# Reviewing a helical minibinder against a MarR family regulator

A tyrosine stood out on the target surface, a broad aromatic ring with a hydroxyl tip, set between an arginine-bearing stretch of helix and a largely hydrophobic patch. The target was a MarR family winged helix-turn-helix transcriptional regulator from Actinomycetes, and the binder was a helical miniprotein of 91 residues. All structures and binding effects described here were computed, and only experiments could confirm them.

Target sequence: MSRVTPVFIDLVRVETRLYNAVSARLSAELGLSLGQFEMLEIIGRIPGCRVLDIVGEIGITVGAVSKAVDRLVAAGWCERVAHPQDRRSSVLQLTPDGAKQLTASRPVVESEVAALTSAVSPDDLARISTTLSTLRTSLEAHCGSRPEAT

Starting binder: SEEDRRRLEILAKLYAKAKSRLFELESVPSKPVQKLIDKIRENLADMIEAEDVDTKWNIGNKIKQFMQKLEDSYEEWEEEERRRNGGGGRR

This is the structural model for those sequences.
């Protein structure tokens, strides 16, 4: 049997377990999901961030991202503003409360991930990180991450 | 086979739909909703891991059932939230 199939299955299982655990801790301590943390991070990092930028980073549908953004707006963490060059499109910005939430959440995420990965040495985690980055770049170059790419 | 290919296409669409809906609902502060989200995530991983198309298909049917329960649980939470916030009414 190919050694590649077990690697793929392990990635799916590891991602599922890490995601559930980190999201549960964020929810319990700070009242946000891991997906909301990811969106706040992206919005804070990308100048002039739009919904399509989040879609590109996370790889889920435009509709799901748009509704999740509405929840960030309702929570007071994000706002939609008109694009300065194209008023028919909108730009996403963190509010001061959203920036505070992101800053508070980052050490919680980092701490929980570190605890959950403690059985793996720092050197091995660095090798995994490099390998996954190479794979992610290769996959994004070949088929894109958008649902309507075909 | 041709039937297996069609089933796998249906399961791929189910997978994408489920992932998007879970992303949308994971911030809802309801323990019943969160338990169903976790269960659906585990079943999505089980579906990927299964080698056999018939087994994948059976897991997919469970995912559909859990997704319906998720929608029902979310609607119940929304109704309760409206009652807490508005004293039983929407304008």
């Amino acid at each position: 049997m190919s050694r590649v199939t077990p690697v793929f299955i392990d990635l799916v299982r590891v991602e599922t377990r890490l995601y559930n655990a980190v999201s549960a801790r964020l929810s319990a301590e700070l009242g946000l999901s891991l997906g909301q943390f990811e969106m706040l991070e992206i919005i804070g990092r990308i100048p002039g961030c739009r919904v399509l930028d989040i879609v590109g980073e996370i790889g889920i549908t435009v509709g799901a991202v748009s509704k999740a953004v509405d929840r960030l707006v309702a929570a007071g963490w994000c706002e939609r503003v008109a694009h300065p060059q194209d008023r028919r499109s909108s730009v996403l910005q963190l509010t001061p409360d959203g920036a505070k939430q992101l800053t508070a959440s980052r050490p919680v995420v980092e701490s929980e991930v570190a605890a959950l990965t403690s059985a793996v040495s720092p050197d091995d985690l660095a090798r995994i990180s490099t390998t996954l980055s190479t794979l992610r770049t290769s996959l994004e170059a070949h088929c894109g991450s958008r649902p309507e790419a075909t | 086979s041709e039937e297996d290919r069609r089933r796998l296409e249906i399961l791929a669409k189910l997978y994408a739909k489920a992932k998007s809906r879970l992303f949308e609902l994971e911030s809802v502060p309801s323990k019943p909703v969160q338990k169903l989200i976790d269960k659906i995530r585990e079943n999505l991983a089980d579906m990927i891991e299964a080698e056999d198309v018939d087994t994948k298909w059976n897991i997919g049917n469970k995912i559909k059932q859990f997704m319906q329960k998720l929608e029902d649980s979310y609607e119940e939470w929304e109704e309760e939230e409206r009652r807490r916030n508005g004293g039983g009414g929407r304008r």

That tyrosine, the target's Tyr19, was contacted by Glu26 from the binder's first helix and Arg41 from its second. The first helix also laid Phe23 on the hydrophobic patch and Glu24 against the target's Lys67. The second brought acidic side chains to the target's Arg13 and Arg17, and Ile48 to its Phe8 and Val12. Each variant was made from the best design so far, the incumbent, and compared with it.

## 1. S27Q

The binder's Ser27, in the loop after the first helix, rested against the target's Gln36. The edit replaced it with glutamine, which is also polar but reaches considerably farther.

The variant scored far below the incumbent and was dropped. It had no reliable predicted pose, so no new contacts could be assigned. One possible reason is that this turn of the binder lay too close to the target to accommodate a longer side chain.

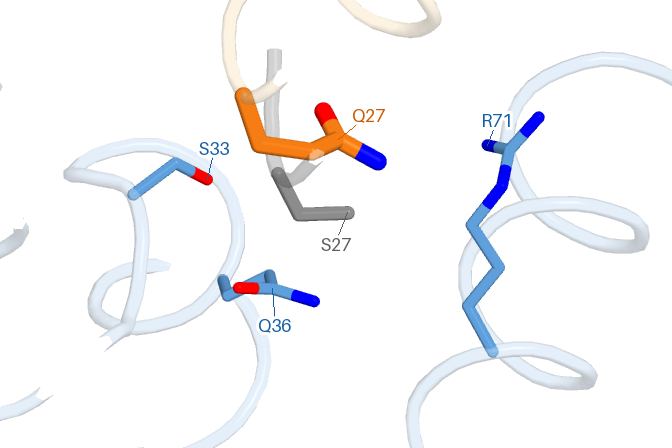
The S27Q edit near the target's Ser33, Gln36 and Arg71, with the old side chain in gray, the new one in orange and target residues in blue. Here and below, any dashes link polar atoms that lie close in one sampled model; some don't hold up in repeat predictions, and the text doesn't count them.

## 2. F23D

Phe23, on the binder's first helix, packed against the target's Gly35, Met39, Ile58, Ile60 and Ala68. Aspartate put a short, negatively charged side chain in its place.

This edit was predicted to diminish binding greatly, and Phe23 stayed. The model could not place the variant on the target with confidence. Aspartate probably left much of the hydrophobic patch uncovered, and burying a carboxylate among nonpolar groups costs it favorable interactions with water.

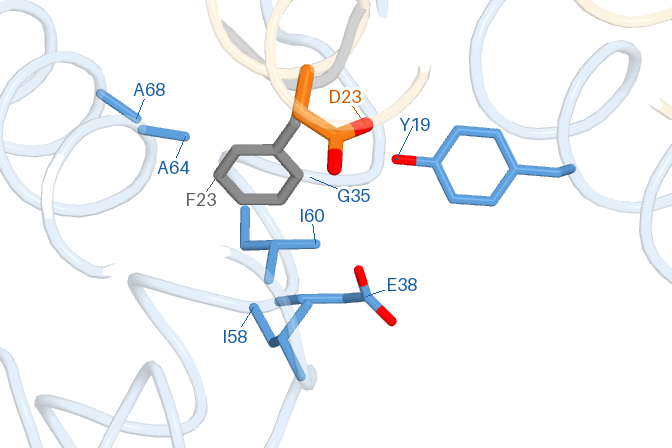
F23D, with the variant laid onto the earlier design's pose, among the target's Tyr19, Gly35, Glu38, Ile58, Ile60, Ala64 and Ala68.

## 3. F23Y

Tyrosine at binder position 23 kept the aromatic ring that lay against the target's Met39, Ile58 and Ile60, adding only a hydroxyl at its tip.

The variant ranked far worse and was discarded, again without a trustworthy pose. The hydroxyl may have lacked either room or a hydrogen-bonding partner. Together, the aspartate and tyrosine results suggested a snug site that was intolerant of polar groups, even on a ring of similar shape.

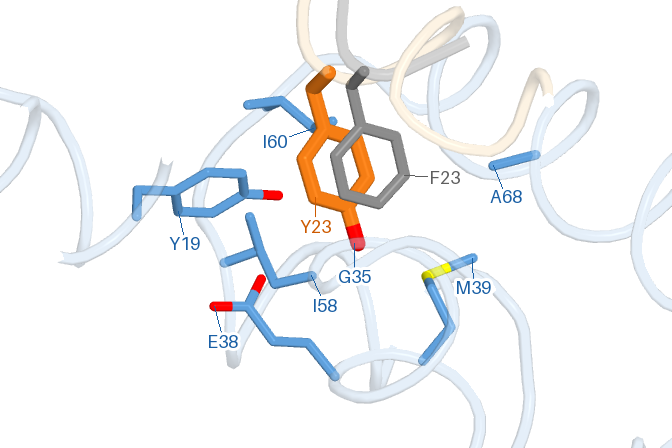
F23Y with the target's Tyr19, Gly35, Glu38, Met39, Ile58, Ile60 and Ala68.

## 4. E24Y

Glu24, on the binder's first helix, packed against the target's Lys67 and formed a salt bridge with it, while also making a backbone hydrogen bond to the target's Arg71. Tyrosine exchanged the negative charge for a neutral ring.

The exchange was computed to be highly unfavorable, leaving the starting design as the incumbent. No dependable binding arrangement emerged. Losing an acid beside these basic target residues was a plausible cause, although the bulk of the ring could also have contributed.

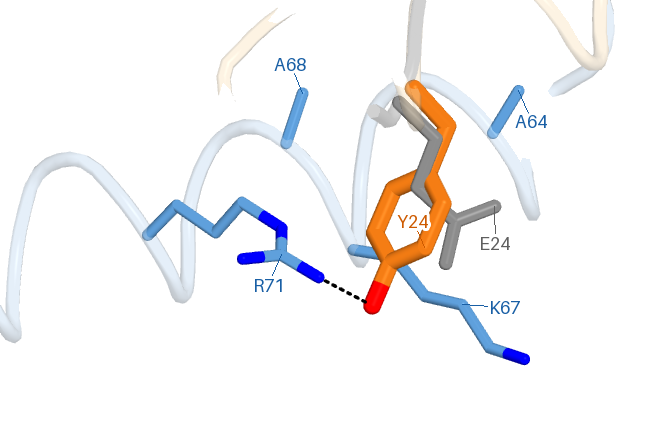
E24Y beside the target's Ala64, Lys67, Ala68 and Arg71.

## 5. D38Y

Asp38, on the binder's second helix, only grazed the target's Asn20. The edit substituted a much larger, uncharged tyrosine.

This variant scored above the incumbent, and D38Y was carried forward. Tyr38 packed against Asn20 and made a backbone hydrogen bond with it. The aspartate had offered little contact to lose, and the broad ring probably helped by covering target surface that the shorter side chain could hardly reach.

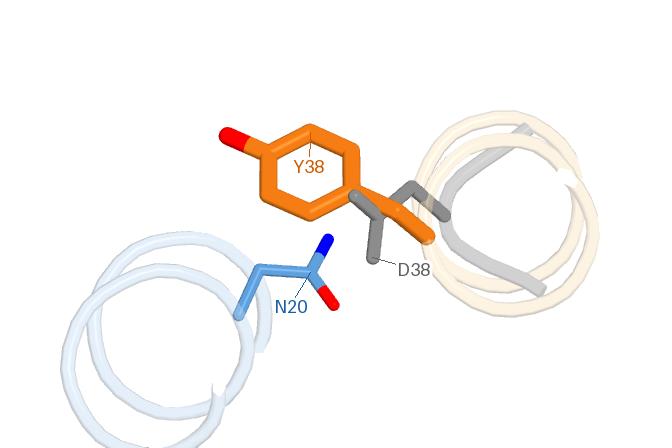
D38Y next to the target's Asn20.

## 6. R91F

Arg91 ended the binder's glycine-rich tail and had no lasting contact with the target. Phenylalanine made this terminal side chain hydrophobic.

Predicted binding was essentially unchanged, so the edit was not kept. Phe91 found no consistent partner either. A flexible tail presumably did little to hold a ring against any surface, and the added hydrophobicity went unused.

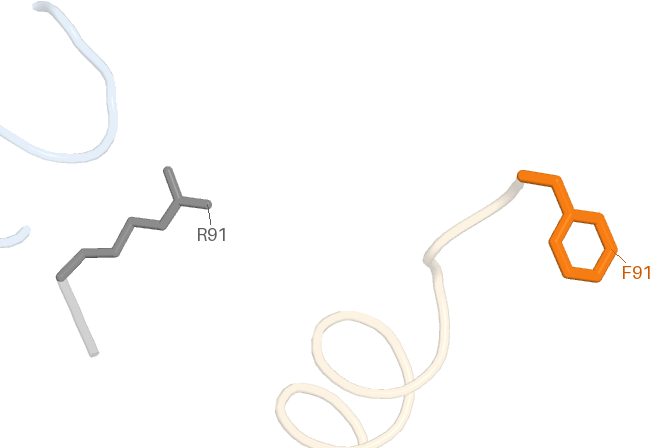
R91F, with the old binder laid onto the new pose and no target residue close enough to be drawn.

## 7. D46S

Asp46, on the binder's second helix, formed a salt bridge with the target's Arg13. Serine offered a small, neutral hydroxyl in place of the carboxylate.

The edit was expected to reduce affinity, and aspartate was retained. Ser46 still hydrogen-bonded to Arg13, but the charge pairing was gone. A neutral hydrogen bond appeared to be only a partial substitute for an acid facing the positively charged guanidinium group.

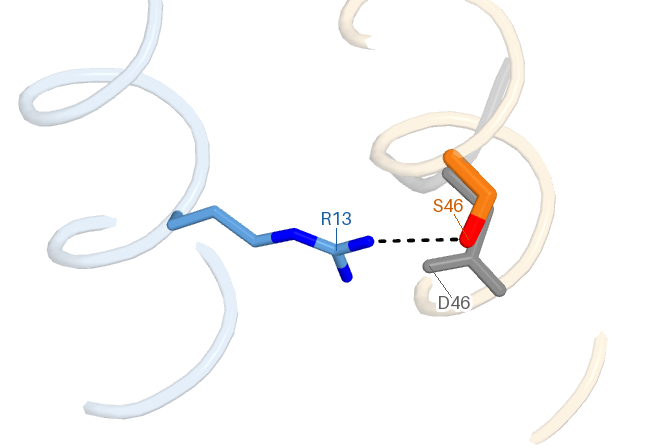
D46S opposite the target's Arg13.

## 8. A45H

In the incumbent, the methyl group of Ala45 on the binder's second helix packed against the target's Thr16. Histidine introduced a polar ring there.

The variant fell far below the incumbent in the ranking and was set aside. Its position on the target was too uncertain for contacts to be read. When a side chain as short as alanine already touches the opposing helix, there is often little spare room, so histidine may have forced the helices apart.

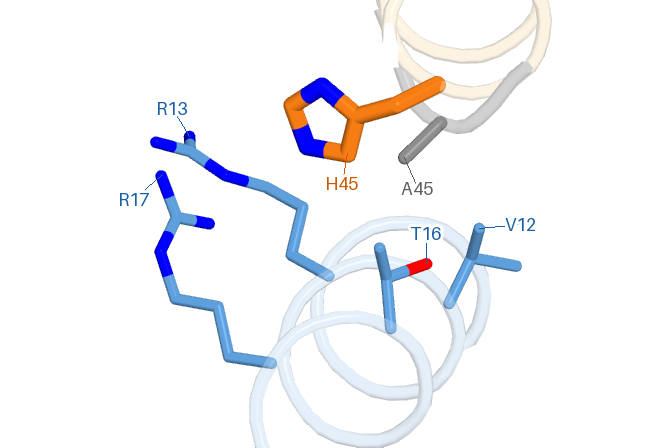
A45H near the target's Val12, Arg13, Thr16 and Arg17.

## 9. E42H

Glu42, a turn earlier on the same binder helix, made a salt bridge with the target's Arg17 and a hydrogen bond with its Asn20. The replacement, histidine, can form hydrogen bonds but is mostly uncharged at neutral pH.

A large drop in affinity was predicted, and Glu42 remained. His42 kept a hydrogen bond to Asn20 and packed against Thr16, but the Arg17 salt bridge disappeared, and the binder's Arg41 stopped packing against Asn20. The new packing apparently could not make up for the missing charge pair and the disturbed neighbor.

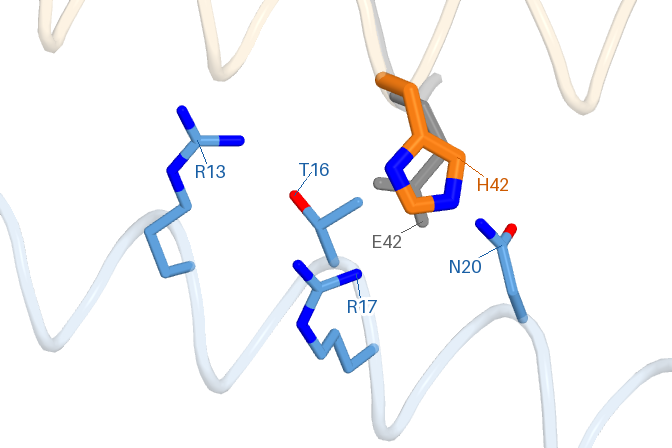
E42H with the target's Arg13, Thr16, Arg17 and Asn20.

## 10. R91H

This edit placed histidine at the binder's C-terminus, where Arg91 had no persistent partner on the target.

The variant ranked about level with the incumbent, which stayed in place. His91 likewise formed no steady contact. With arginine, phenylalanine and histidine all faring alike, this position seemed to lie outside the working interface.

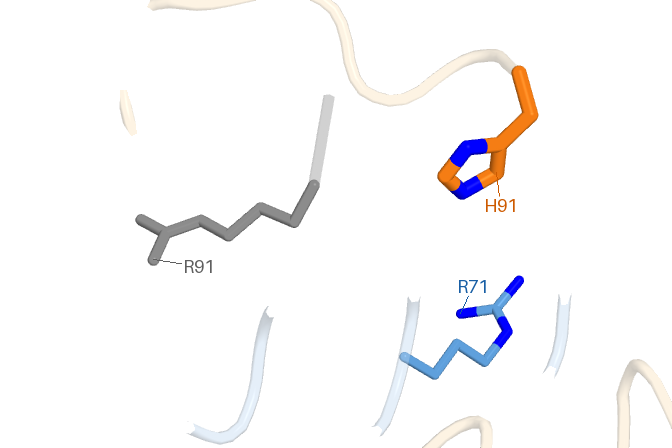
R91H, with the old binder laid onto the new pose and the target's Arg71 drawn.

## 11. E24W

Tryptophan, the largest aromatic side chain, replaced the binder's Glu24, which had a salt bridge to the target's Lys67 and a backbone hydrogen bond to its Arg71.

The edit was computed to be unfavorable and was not adopted. Trp24 packed against the target's Ala64, Lys67 and Ala68, but both polar interactions were lost. Since so large a ring could be accommodated, the cost of both aromatic edits here more likely came from giving up those interactions than from size alone. The contacts did not explain why tyrosine had suffered more, and that edit had been made before D38Y was present.

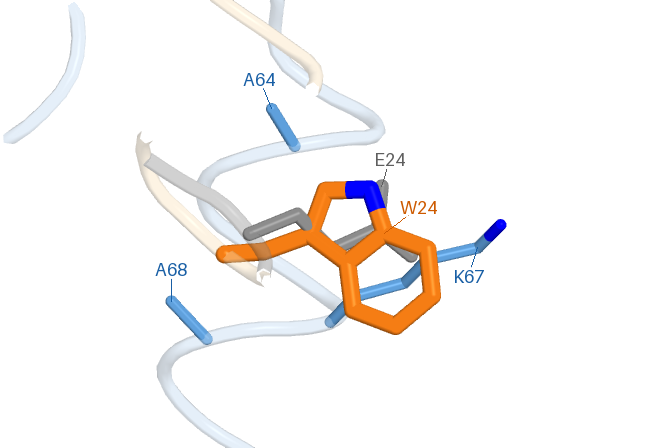
E24W against the target's Ala64, Lys67 and Ala68.

## 12. D46V

The binder's Asp46, salt-bridged to the target's Arg13, was changed to valine, a branched and wholly nonpolar residue.

Valine was predicted to diminish binding sharply, so the incumbent stood. Val46 made no sustained contact with the target. The order at this position followed what each side chain could offer arginine: aspartate supplied charge and hydrogen bonding, serine only hydrogen bonding, and valine neither. That pattern suggested that the charge pair was an important part of this interface.

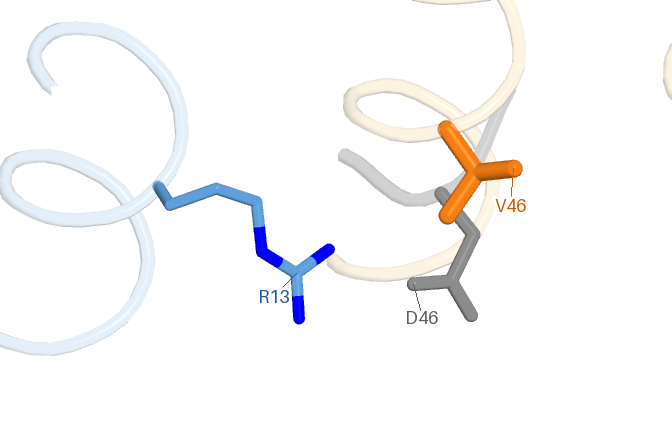
D46V opposite the target's Arg13.

## 13. E49T

Glu49, farther along the binder's second helix, packed against the target's Ile9 and formed another salt bridge with Arg13. Threonine shortened the side chain and removed its charge, presenting a methyl group and a hydroxyl.

The variant ranked better and became the incumbent, now carrying D38Y + E49T. Thr49 packed against both Ile9 and Val12 of the target. Elsewhere, the binder's Tyr38 gained packing against the target's Ala24, while its Glu42 lost the hydrogen bond to Asn20.

A compact, partly nonpolar residue probably suited this hydrophobic end of the site better than glutamate did. With the binder's Asp46 still available to pair with Arg13, the salt bridge from position 49 may have been dispensable.

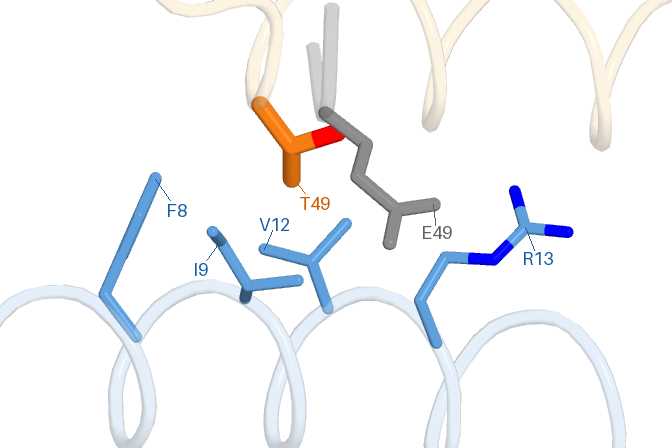
E49T among the target's Phe8, Ile9, Val12 and Arg13.

## 14. S27G

The binder's loop residue Ser27 still lay against the target's Gln36. Glycine removed its side chain altogether.

This edit was expected to enhance affinity, and it joined the incumbent. Gly27 itself only brushed the target's Ser33, Gln36 and Arg71. However, the binder's Glu26 gained a hydrogen bond to Ser33 and its Thr49 gained one to Arg13, although its Tyr74 lost a hydrogen bond to Arg71.

The benefit therefore seemed indirect. Glycine takes up little space and permits backbone angles that other residues resist, which may have let the binder settle more closely. A tight turn would also account for the poor showing of glutamine here.

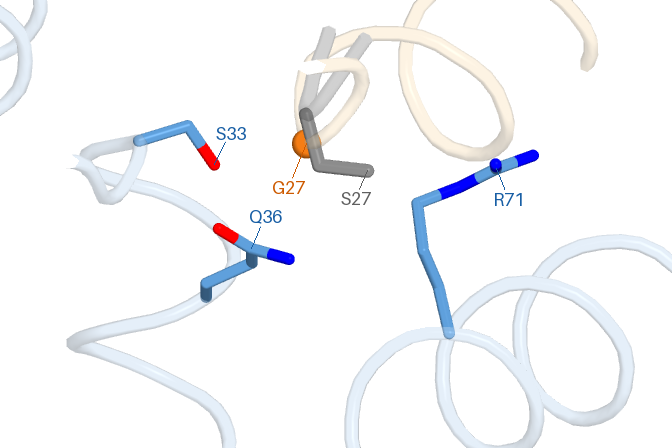
S27G near the target's Ser33, Gln36 and Arg71.

## 15. K19I

Lys19, on the binder's first helix, made only marginal contact with the target's Ile60. Isoleucine replaced the long, charged side chain with a branched hydrophobic one.

The variant scored below the incumbent, and lysine was kept. Ile19 had the same glancing contact with Ile60, so the edit gained no appreciable packing. The contacts alone did not account for the decline.

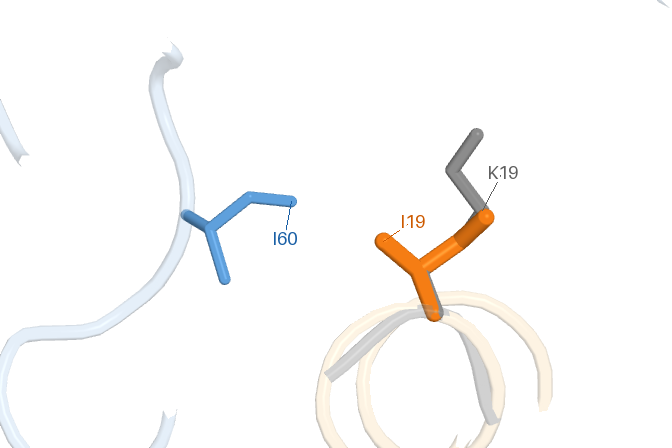
K19I beside the target's Ile60.

## The resulting design

The best design carried S27G + D38Y + E49T. It ranked far better than the starting binder in the predictions, and its interface was modelled with confidence.

Final binder: SEEDRRRLEILAKLYAKAKSRLFELEGVPSKPVQKLIYKIRENLADMITAEDVDTKWNIGNKIKQFMQKLEDSYEEWEEEERRRNGGGGRR

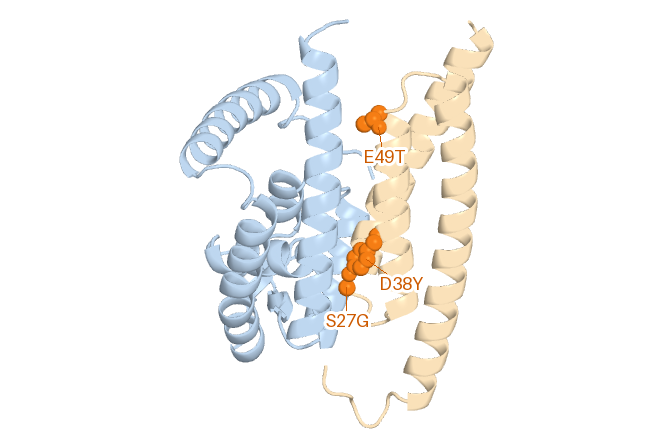
The whole final complex, with the target in pale blue, the binder in pale orange and the side chains that differ from the start as orange spheres.

## What this target wants from a binder

On the binder's first helix, the predictions favored phenylalanine at position 23, packed in the final model against the target's Met39, Ile58, Ile60, Val65 and Ala68. Even an added hydroxyl was heavily penalized. They preferred glutamate to aromatic residues at position 24, beside the target's Lys67, although the final model showed packing there without the earlier salt bridge. In the following loop they favored glycine at position 27, next to a Glu26 that hydrogen-bonded to the target's Tyr19 and Ser33.

On the second helix, they favored acids at positions 42 and 46, paired with the target's Arg17 and Arg13, and a small alanine at position 45 against its Thr16. Tyrosine at position 38 covered the target's Asn20 and Ala24, and threonine at position 49 combined packing on Ile9 and Val12 with a hydrogen bond to Arg13. The binder's Gln34, Arg41 and Ile48 also made contacts, with the target's Ser27, Tyr19 and Val12 respectively, but were never varied.

The predictions argued against polar groups at binder position 23, added bulk at positions 27 and 45, and neutral replacements for the acids at positions 24, 42 and 46. Hydrophobic edits at positions 19 and 91 brought no benefit. The favored way to add a ring was at a lightly used position such as 38, where it could reach the target without displacing a salt bridge.